# Editing a minibinder against a GIY-YIG domain-containing protein

The target, a GIY-YIG domain-containing protein: MTINNQKSLNNELCKIKNKPPTWSLYIVQTRFGHWYTGITVDVARRIATHQAGKGAKNLKGKGPLMLIHQQQVGTKSDASKLEYAIKKLPRAKKEAYVAAFKEGVNTAEFVKS

The starting binder, 65 residues long: SMKLYVDKNGYWFAFRDMNGNPFRAQVSKETYDLIMDVMRVRKPESEDEAYELGNQIVAAIKKYQ

Modelled complex:
Amino acid sequence: MTINNQKSLNNELCKIKNKPPTWSLYIVQTRFGHWYTGITVDVARRIATHQAGKGAKNLKGKGPLMLIHQQQVGTKSDASKLEYAIKKLPRAKKEAYVAAFKEGVNTAEFVKS
Amino acid sequence: SMKLYVDKNGYWFAFRDMNGNPFRAQVSKETYDLIMDVMRVRKPESEDEAYELGNQIVAAIKKYQ
């Protein structure tokens, strides 16, 4: 290990300190057709955990799960607010939200509080 | 899970990822203190946050050490 490598490591650690991860929102469908909404810093990893039966208790035994939707949100606070708003929507409005997002239409109207 | 500890051999960072894979590395005092500061400032409050932060620290150590 050289002094330059130690400086590079410490510079990278400073970047990690000052750049919190981006949170995403996701929706999965169970084999029964039910939709589950969640947030995470890594959608692929979270889905794999759910598929292995180690994730949310209300999803145990309900695989295979199908990923219906994912979107990057930003801070944990922003993702949590969006999660809460989407969870309140009836299924038809959740479907409309997902379709609007897929088409690139502004989705703010669906989740105003 | 993430841990910082000191023994007779020096300063250590240890991490076990969500699959149970262990990682351990001896680090300088300066790096040890900086990792402590990273953990303090980032304040991982969920499993996802803790695993993501630990993975980032491990990747940095592997890349430069």

The binder's first and second helices lie against a target helix carrying Leu9, Leu13, Ile16 and Lys17. The second also reaches the target's Trp23, Thr40, Val41, Arg45 and Lys76.

All structures and effects on binding here are computed, not measured. Each trial makes one edit to the incumbent, the best design so far.

## M18E

Is the M18E variant predicted to be affinity-enhancing, affinity-reducing or neutral? Affinity-enhancing, and it becomes the incumbent. The binder's Met18, in a loop, packs on target Arg45. Glutamate keeps that contact and adds a salt bridge, so the gain probably comes from pairing opposite charges.

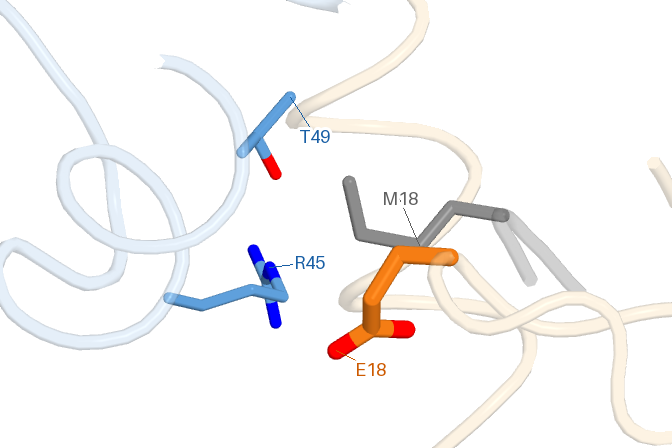
M18E near target Arg45 and Thr49, with the old side chain gray, the new one orange and target residues blue. Only one of the repeated predictions is pictured each time, with dashes for its possible hydrogen bonds; the text goes by what most predictions agree on, which may be fewer bonds.

## R42H

What is the predicted effect of R42H on binding? Negative. In the binder's first helix, Arg42 hydrogen-bonds to the backbone of target Ile16 and packs on Lys17 and Pro20. The shorter histidine loses Lys17. Contacts elsewhere come and go, with binder Val38 and Gln56 leaving target Leu13 and Ile16, so the cost may be spread out.

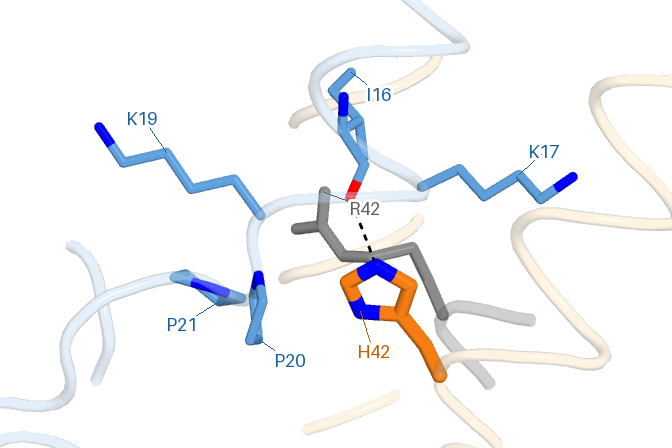
R42H near target Ile16, Lys17 and Pro20.

## V38T

How does V38T affect the computed favourability of binding? It goes up, and the edit is carried forward. The binder's Val38, in the first helix, rests on target Leu13 and Lys17. Threonine, similar in size but polar, keeps only Lys17. The contacts do not explain the gain.

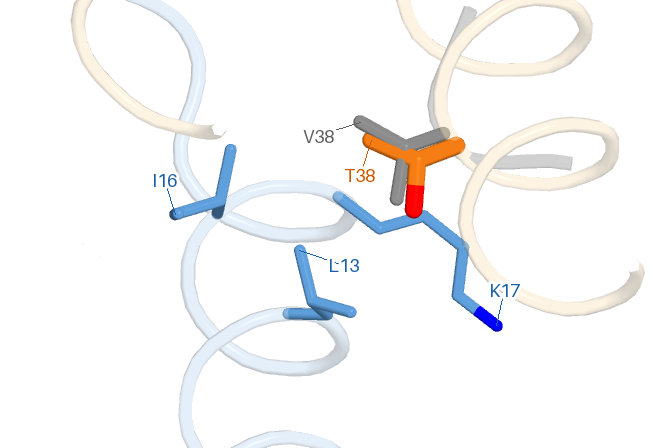
V38T near target Leu13, Ile16 and Lys17.

## N55D

Is the N55D variant predicted to bind more strongly or more weakly than the incumbent? More weakly. Asn55, in the binder's second helix, only grazes target Arg45. Aspartate forms a salt bridge with it, but binder Glu52 loses its own, while Glu18 gains a hydrogen bond to target Thr49. The added acid may simply compete for an arginine that already has a partner.

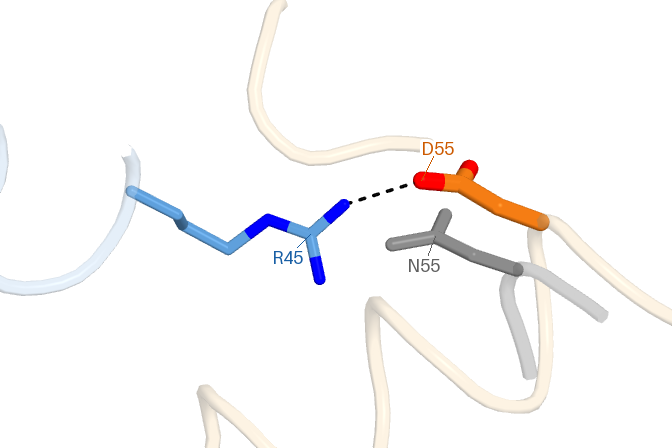
N55D beside target Arg45.

## Q56L

Does Q56L enhance predicted affinity, reduce it or leave it alone? It leaves it about the same, so the incumbent stays. Glutamine and leucine at this second-helix position both pack on target Ile16. Neither the more hydrophobic side chain nor a new hydrogen bond from binder Arg42 to the backbone of target Lys19 brings a clear benefit.

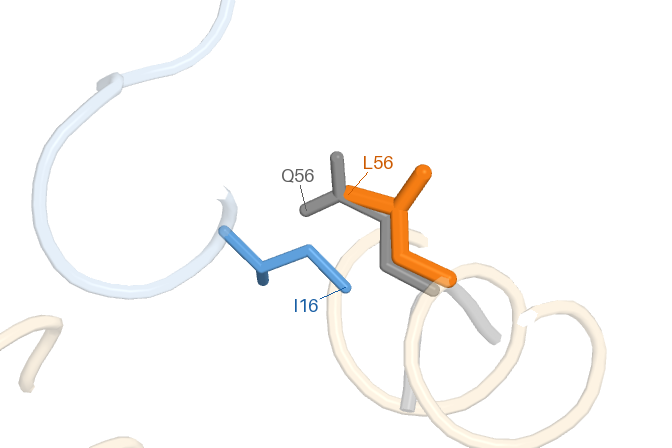
Q56L beside target Ile16.

## Y51F

What does Y51F do to modelled binding? Little, and the edit is set aside. The binder's Tyr51, in the second helix, brushes target Arg45, while phenylalanine packs against it. The hydroxyl appears dispensable.

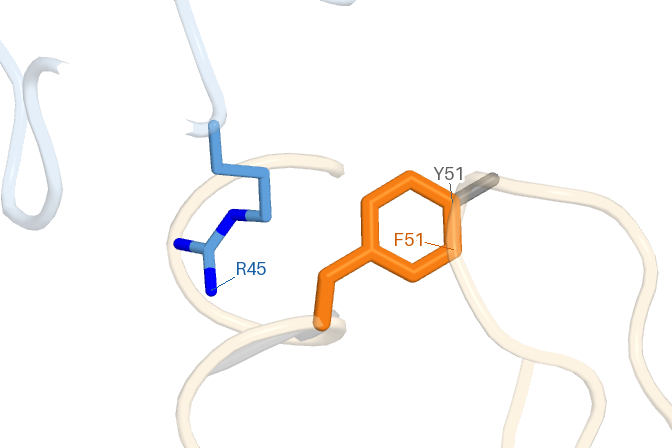
Y51F beside target Arg45.

## E18Y

What happens to the predicted favourability of binding with E18Y? It goes down. In the incumbent, the binder's Glu18 now packs on target Arg45 without its earlier salt bridge, and tyrosine packs there too. However, binder Asp48 loses contacts with target Thr40 and Val41, and Glu52 loses its bridge to Arg45. A bulky, uncharged ring may unsettle this cluster.

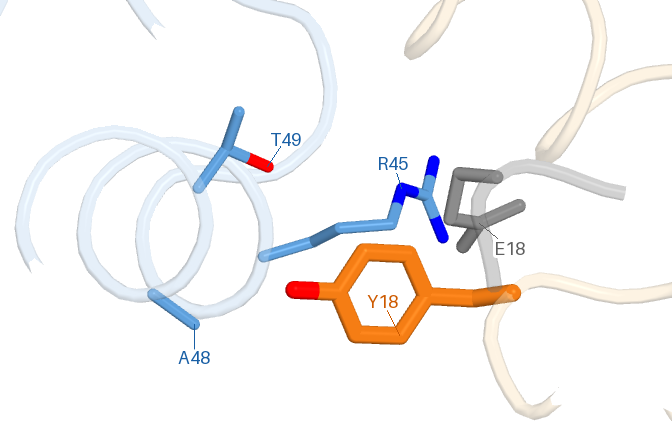
E18Y near target Arg45, Ala48 and Thr49.

## E52D

Is the E52D variant a stronger or weaker predicted binder than the incumbent? Stronger, and it takes over. Glu52, in the binder's second helix, packs on target Val41 and pairs with Arg45, but lies close to the negative Asp42. The shorter aspartate keeps both useful contacts without that close approach, which probably relieves repulsion.

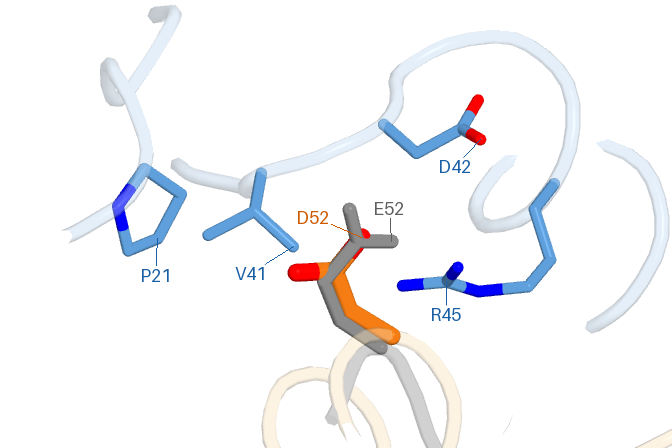
E52D near target Val41, Asp42 and Arg45.

## L53K

Is L53K expected to enhance affinity, reduce it or be neutral? To reduce it, by a wide margin. Leucine and lysine at this second-helix position both make only glancing contact with target Ile16. The losses come elsewhere: binder Thr31's hydrogen bond to target Asn10, Arg42's packing on Lys17, and Glu45's salt bridge to Lys76. Leucine may support the binder's own fold in a way that a charged residue cannot.

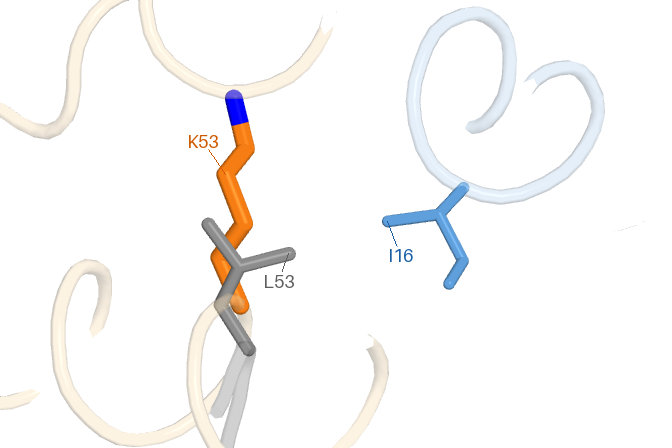
L53K beside target Ile16.

## Q65N

What is the computed effect of Q65N on binding? Neutral, so glutamine stays. The binder's C-terminal residue touches target Met1 with either amide, suggesting that the exact length matters little.

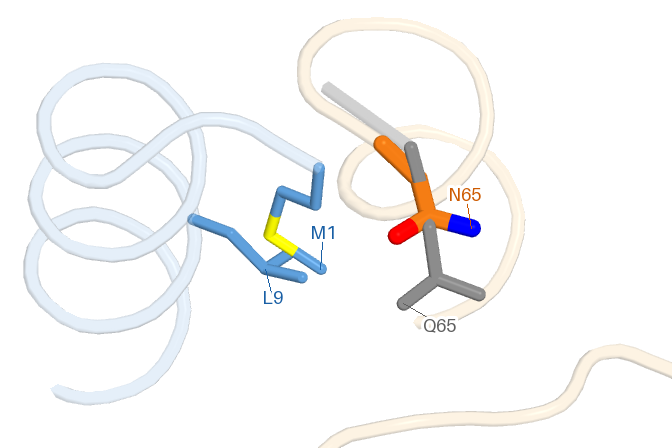
Q65N near target Met1 and Leu9.

## L34V

How does the predicted favourability of binding respond to L34V? It is essentially unaffected, and leucine is kept. Leu34, in the binder's first helix, covers target Asn10, Leu13 and Cys14. The smaller valine gives up Cys14, apparently a minor contact.

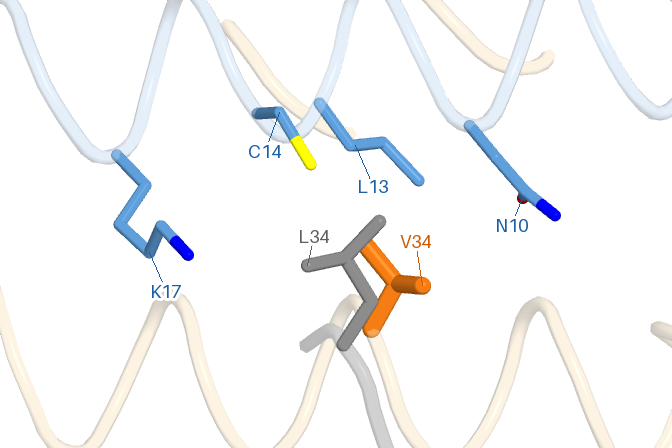
L34V near target Asn10, Leu13 and Cys14.

## D48Y

Is the D48Y variant modelled as stronger or weaker than the incumbent? Far weaker. In the incumbent, Asp48 of the binder's second helix packs on target Thr40 and hydrogen-bonds to it and to the Val41 backbone. It also holds Arg45 through a salt bridge and a hydrogen bond from its own backbone. Tyrosine keeps Thr40 and packs on Val41 and Arg46, but loses the bonds to Val41 and Arg45. Extra bulk seems a poor substitute for this polar network.

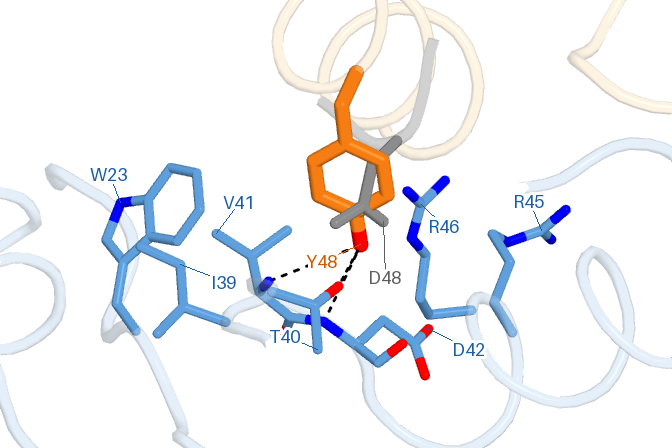
D48Y near target Thr40, Val41, Arg45 and Arg46.

## I57V

Is the I57V variant's predicted affinity enhanced, reduced or unchanged? About unchanged, and the incumbent stands. Valine, one carbon smaller than isoleucine, still packs on target Leu13 from the binder's second helix, which seems to suffice.

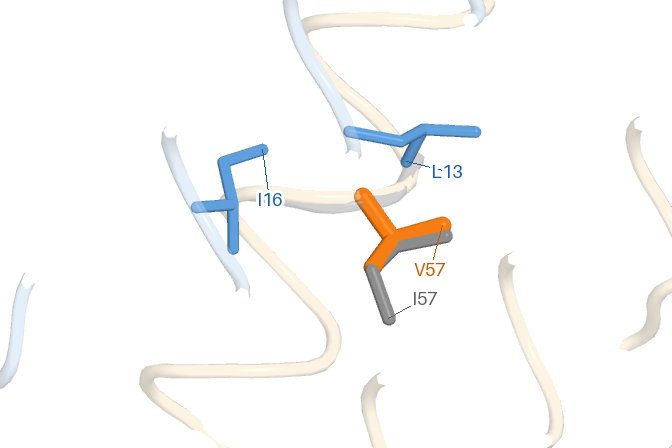
I57V near target Leu13 and Ile16.

## Y51R

How does Y51R bear on predicted binding? Negatively. The binder's Tyr51 packs on target Arg45 in this incumbent, whereas arginine hardly reaches it. Since phenylalanine is tolerated, losing the ring or bringing positive charges together is the likely cost.

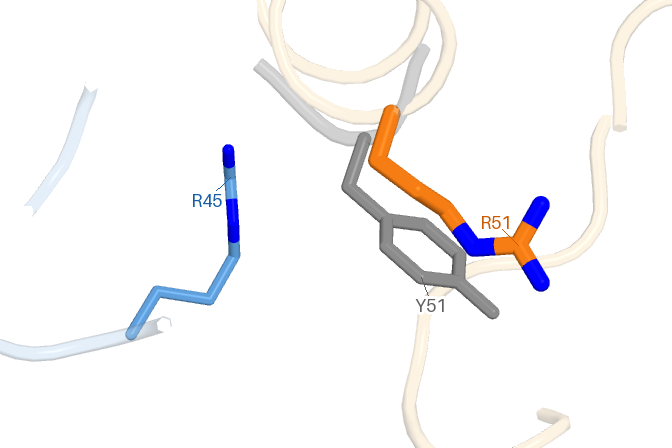
Y51R beside target Arg45.

## D48E

How does D48E change the modelled favourability of binding? It falls sharply. Glutamate keeps the charge of the binder's Asp48 and its hydrogen bonds to target Thr40 and the Val41 backbone, and adds packing on Val41. Like tyrosine, though, it loses the bonds to Arg45. Charge alone seems insufficient, and aspartate's short reach probably matters.

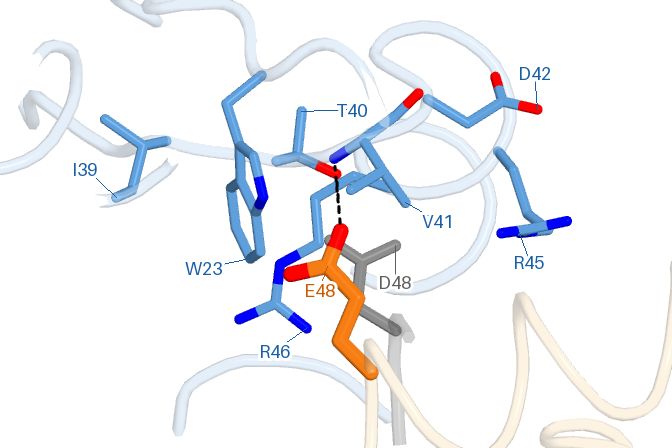
D48E near target Thr40, Val41 and Arg45.

## L34Y

Is the L34Y variant expected to bind more strongly or more weakly than the incumbent? Neither, so it is not adopted. Like valine, tyrosine at binder position 34 keeps target Asn10 and Leu13 and loses Cys14. Binder Thr38 also gains a hydrogen bond to the backbone of target Leu13. The position appears to accept a range of sizes.

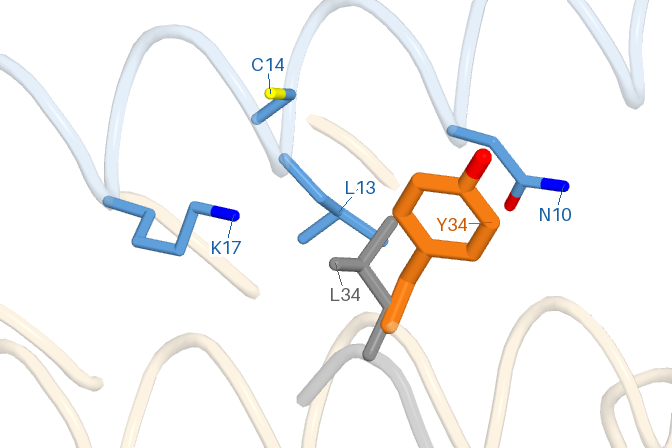
L34Y near target Asn10, Leu13 and Cys14.

## I61R

Is I61R predicted to be affinity-enhancing, affinity-reducing or neutral? Strongly affinity-reducing. Ile61, late in the binder's second helix, packs on target Leu9. With arginine, the complex cannot be modelled reliably, so its contacts are unknown. A long, charged side chain plausibly disrupts this hydrophobic patch.

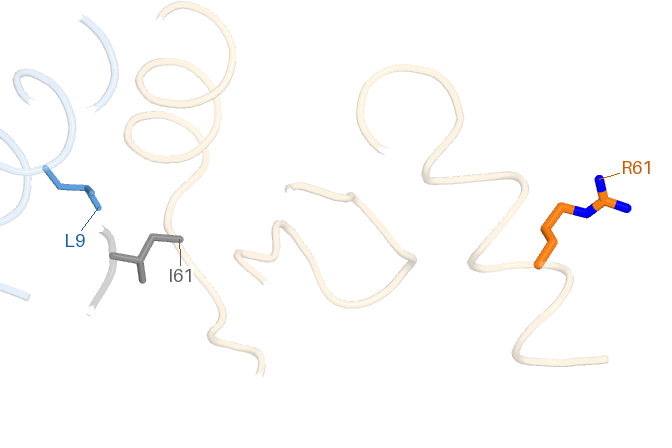
I61R beside target Leu9, with the variant laid onto the earlier design's pose.

## The resulting design

The best design carries M18E, V38T and E52D: SMKLYVDKNGYWFAFRDENGNPFRAQVSKETYDLIMDTMRVRKPESEDEAYDLGNQIVAAIKKYQ

Its interface is modelled with confidence, and it is predicted to bind far better than the starting design.

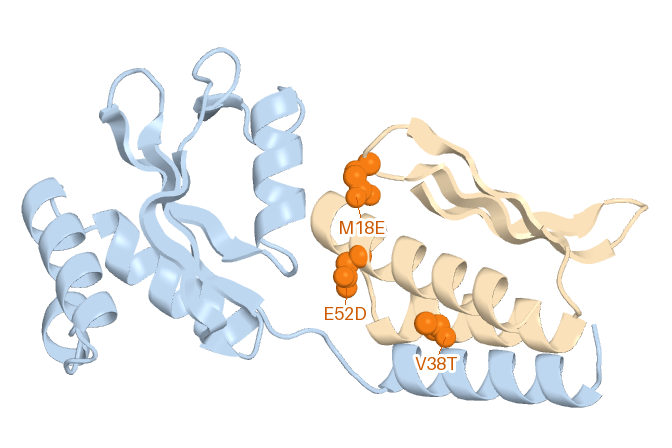
The whole final complex, with the target pale blue, the binder pale orange and side chains that differ from the start as orange spheres.

## What this target wants

Around target Arg45, the predictions favor precisely placed acids: binder Asp48 linking it to Thr40 and Val41, Asp52 pairing with it while staying clear of Asp42, and Glu18 alongside. An aromatic ring suits binder position 51. They disfavor glutamate or tyrosine at 48, tyrosine at 18, arginine at 51 and another acid at 55.

Along the target's Leu9 to Lys17 helix, they favor a hydrophobic residue at binder position 61, threonine over valine at 38 and arginine over histidine at 42, with leucine retained at 53. Positive charges at 53 and 61 are best avoided. Binder positions 34, 56, 57 and 65 tolerate the substitutions tried. The salt bridges from binder Asp37 to target Lys17, and from Glu45 and Glu49 to Lys76, also join the modelled interface, though no trial edits those positions.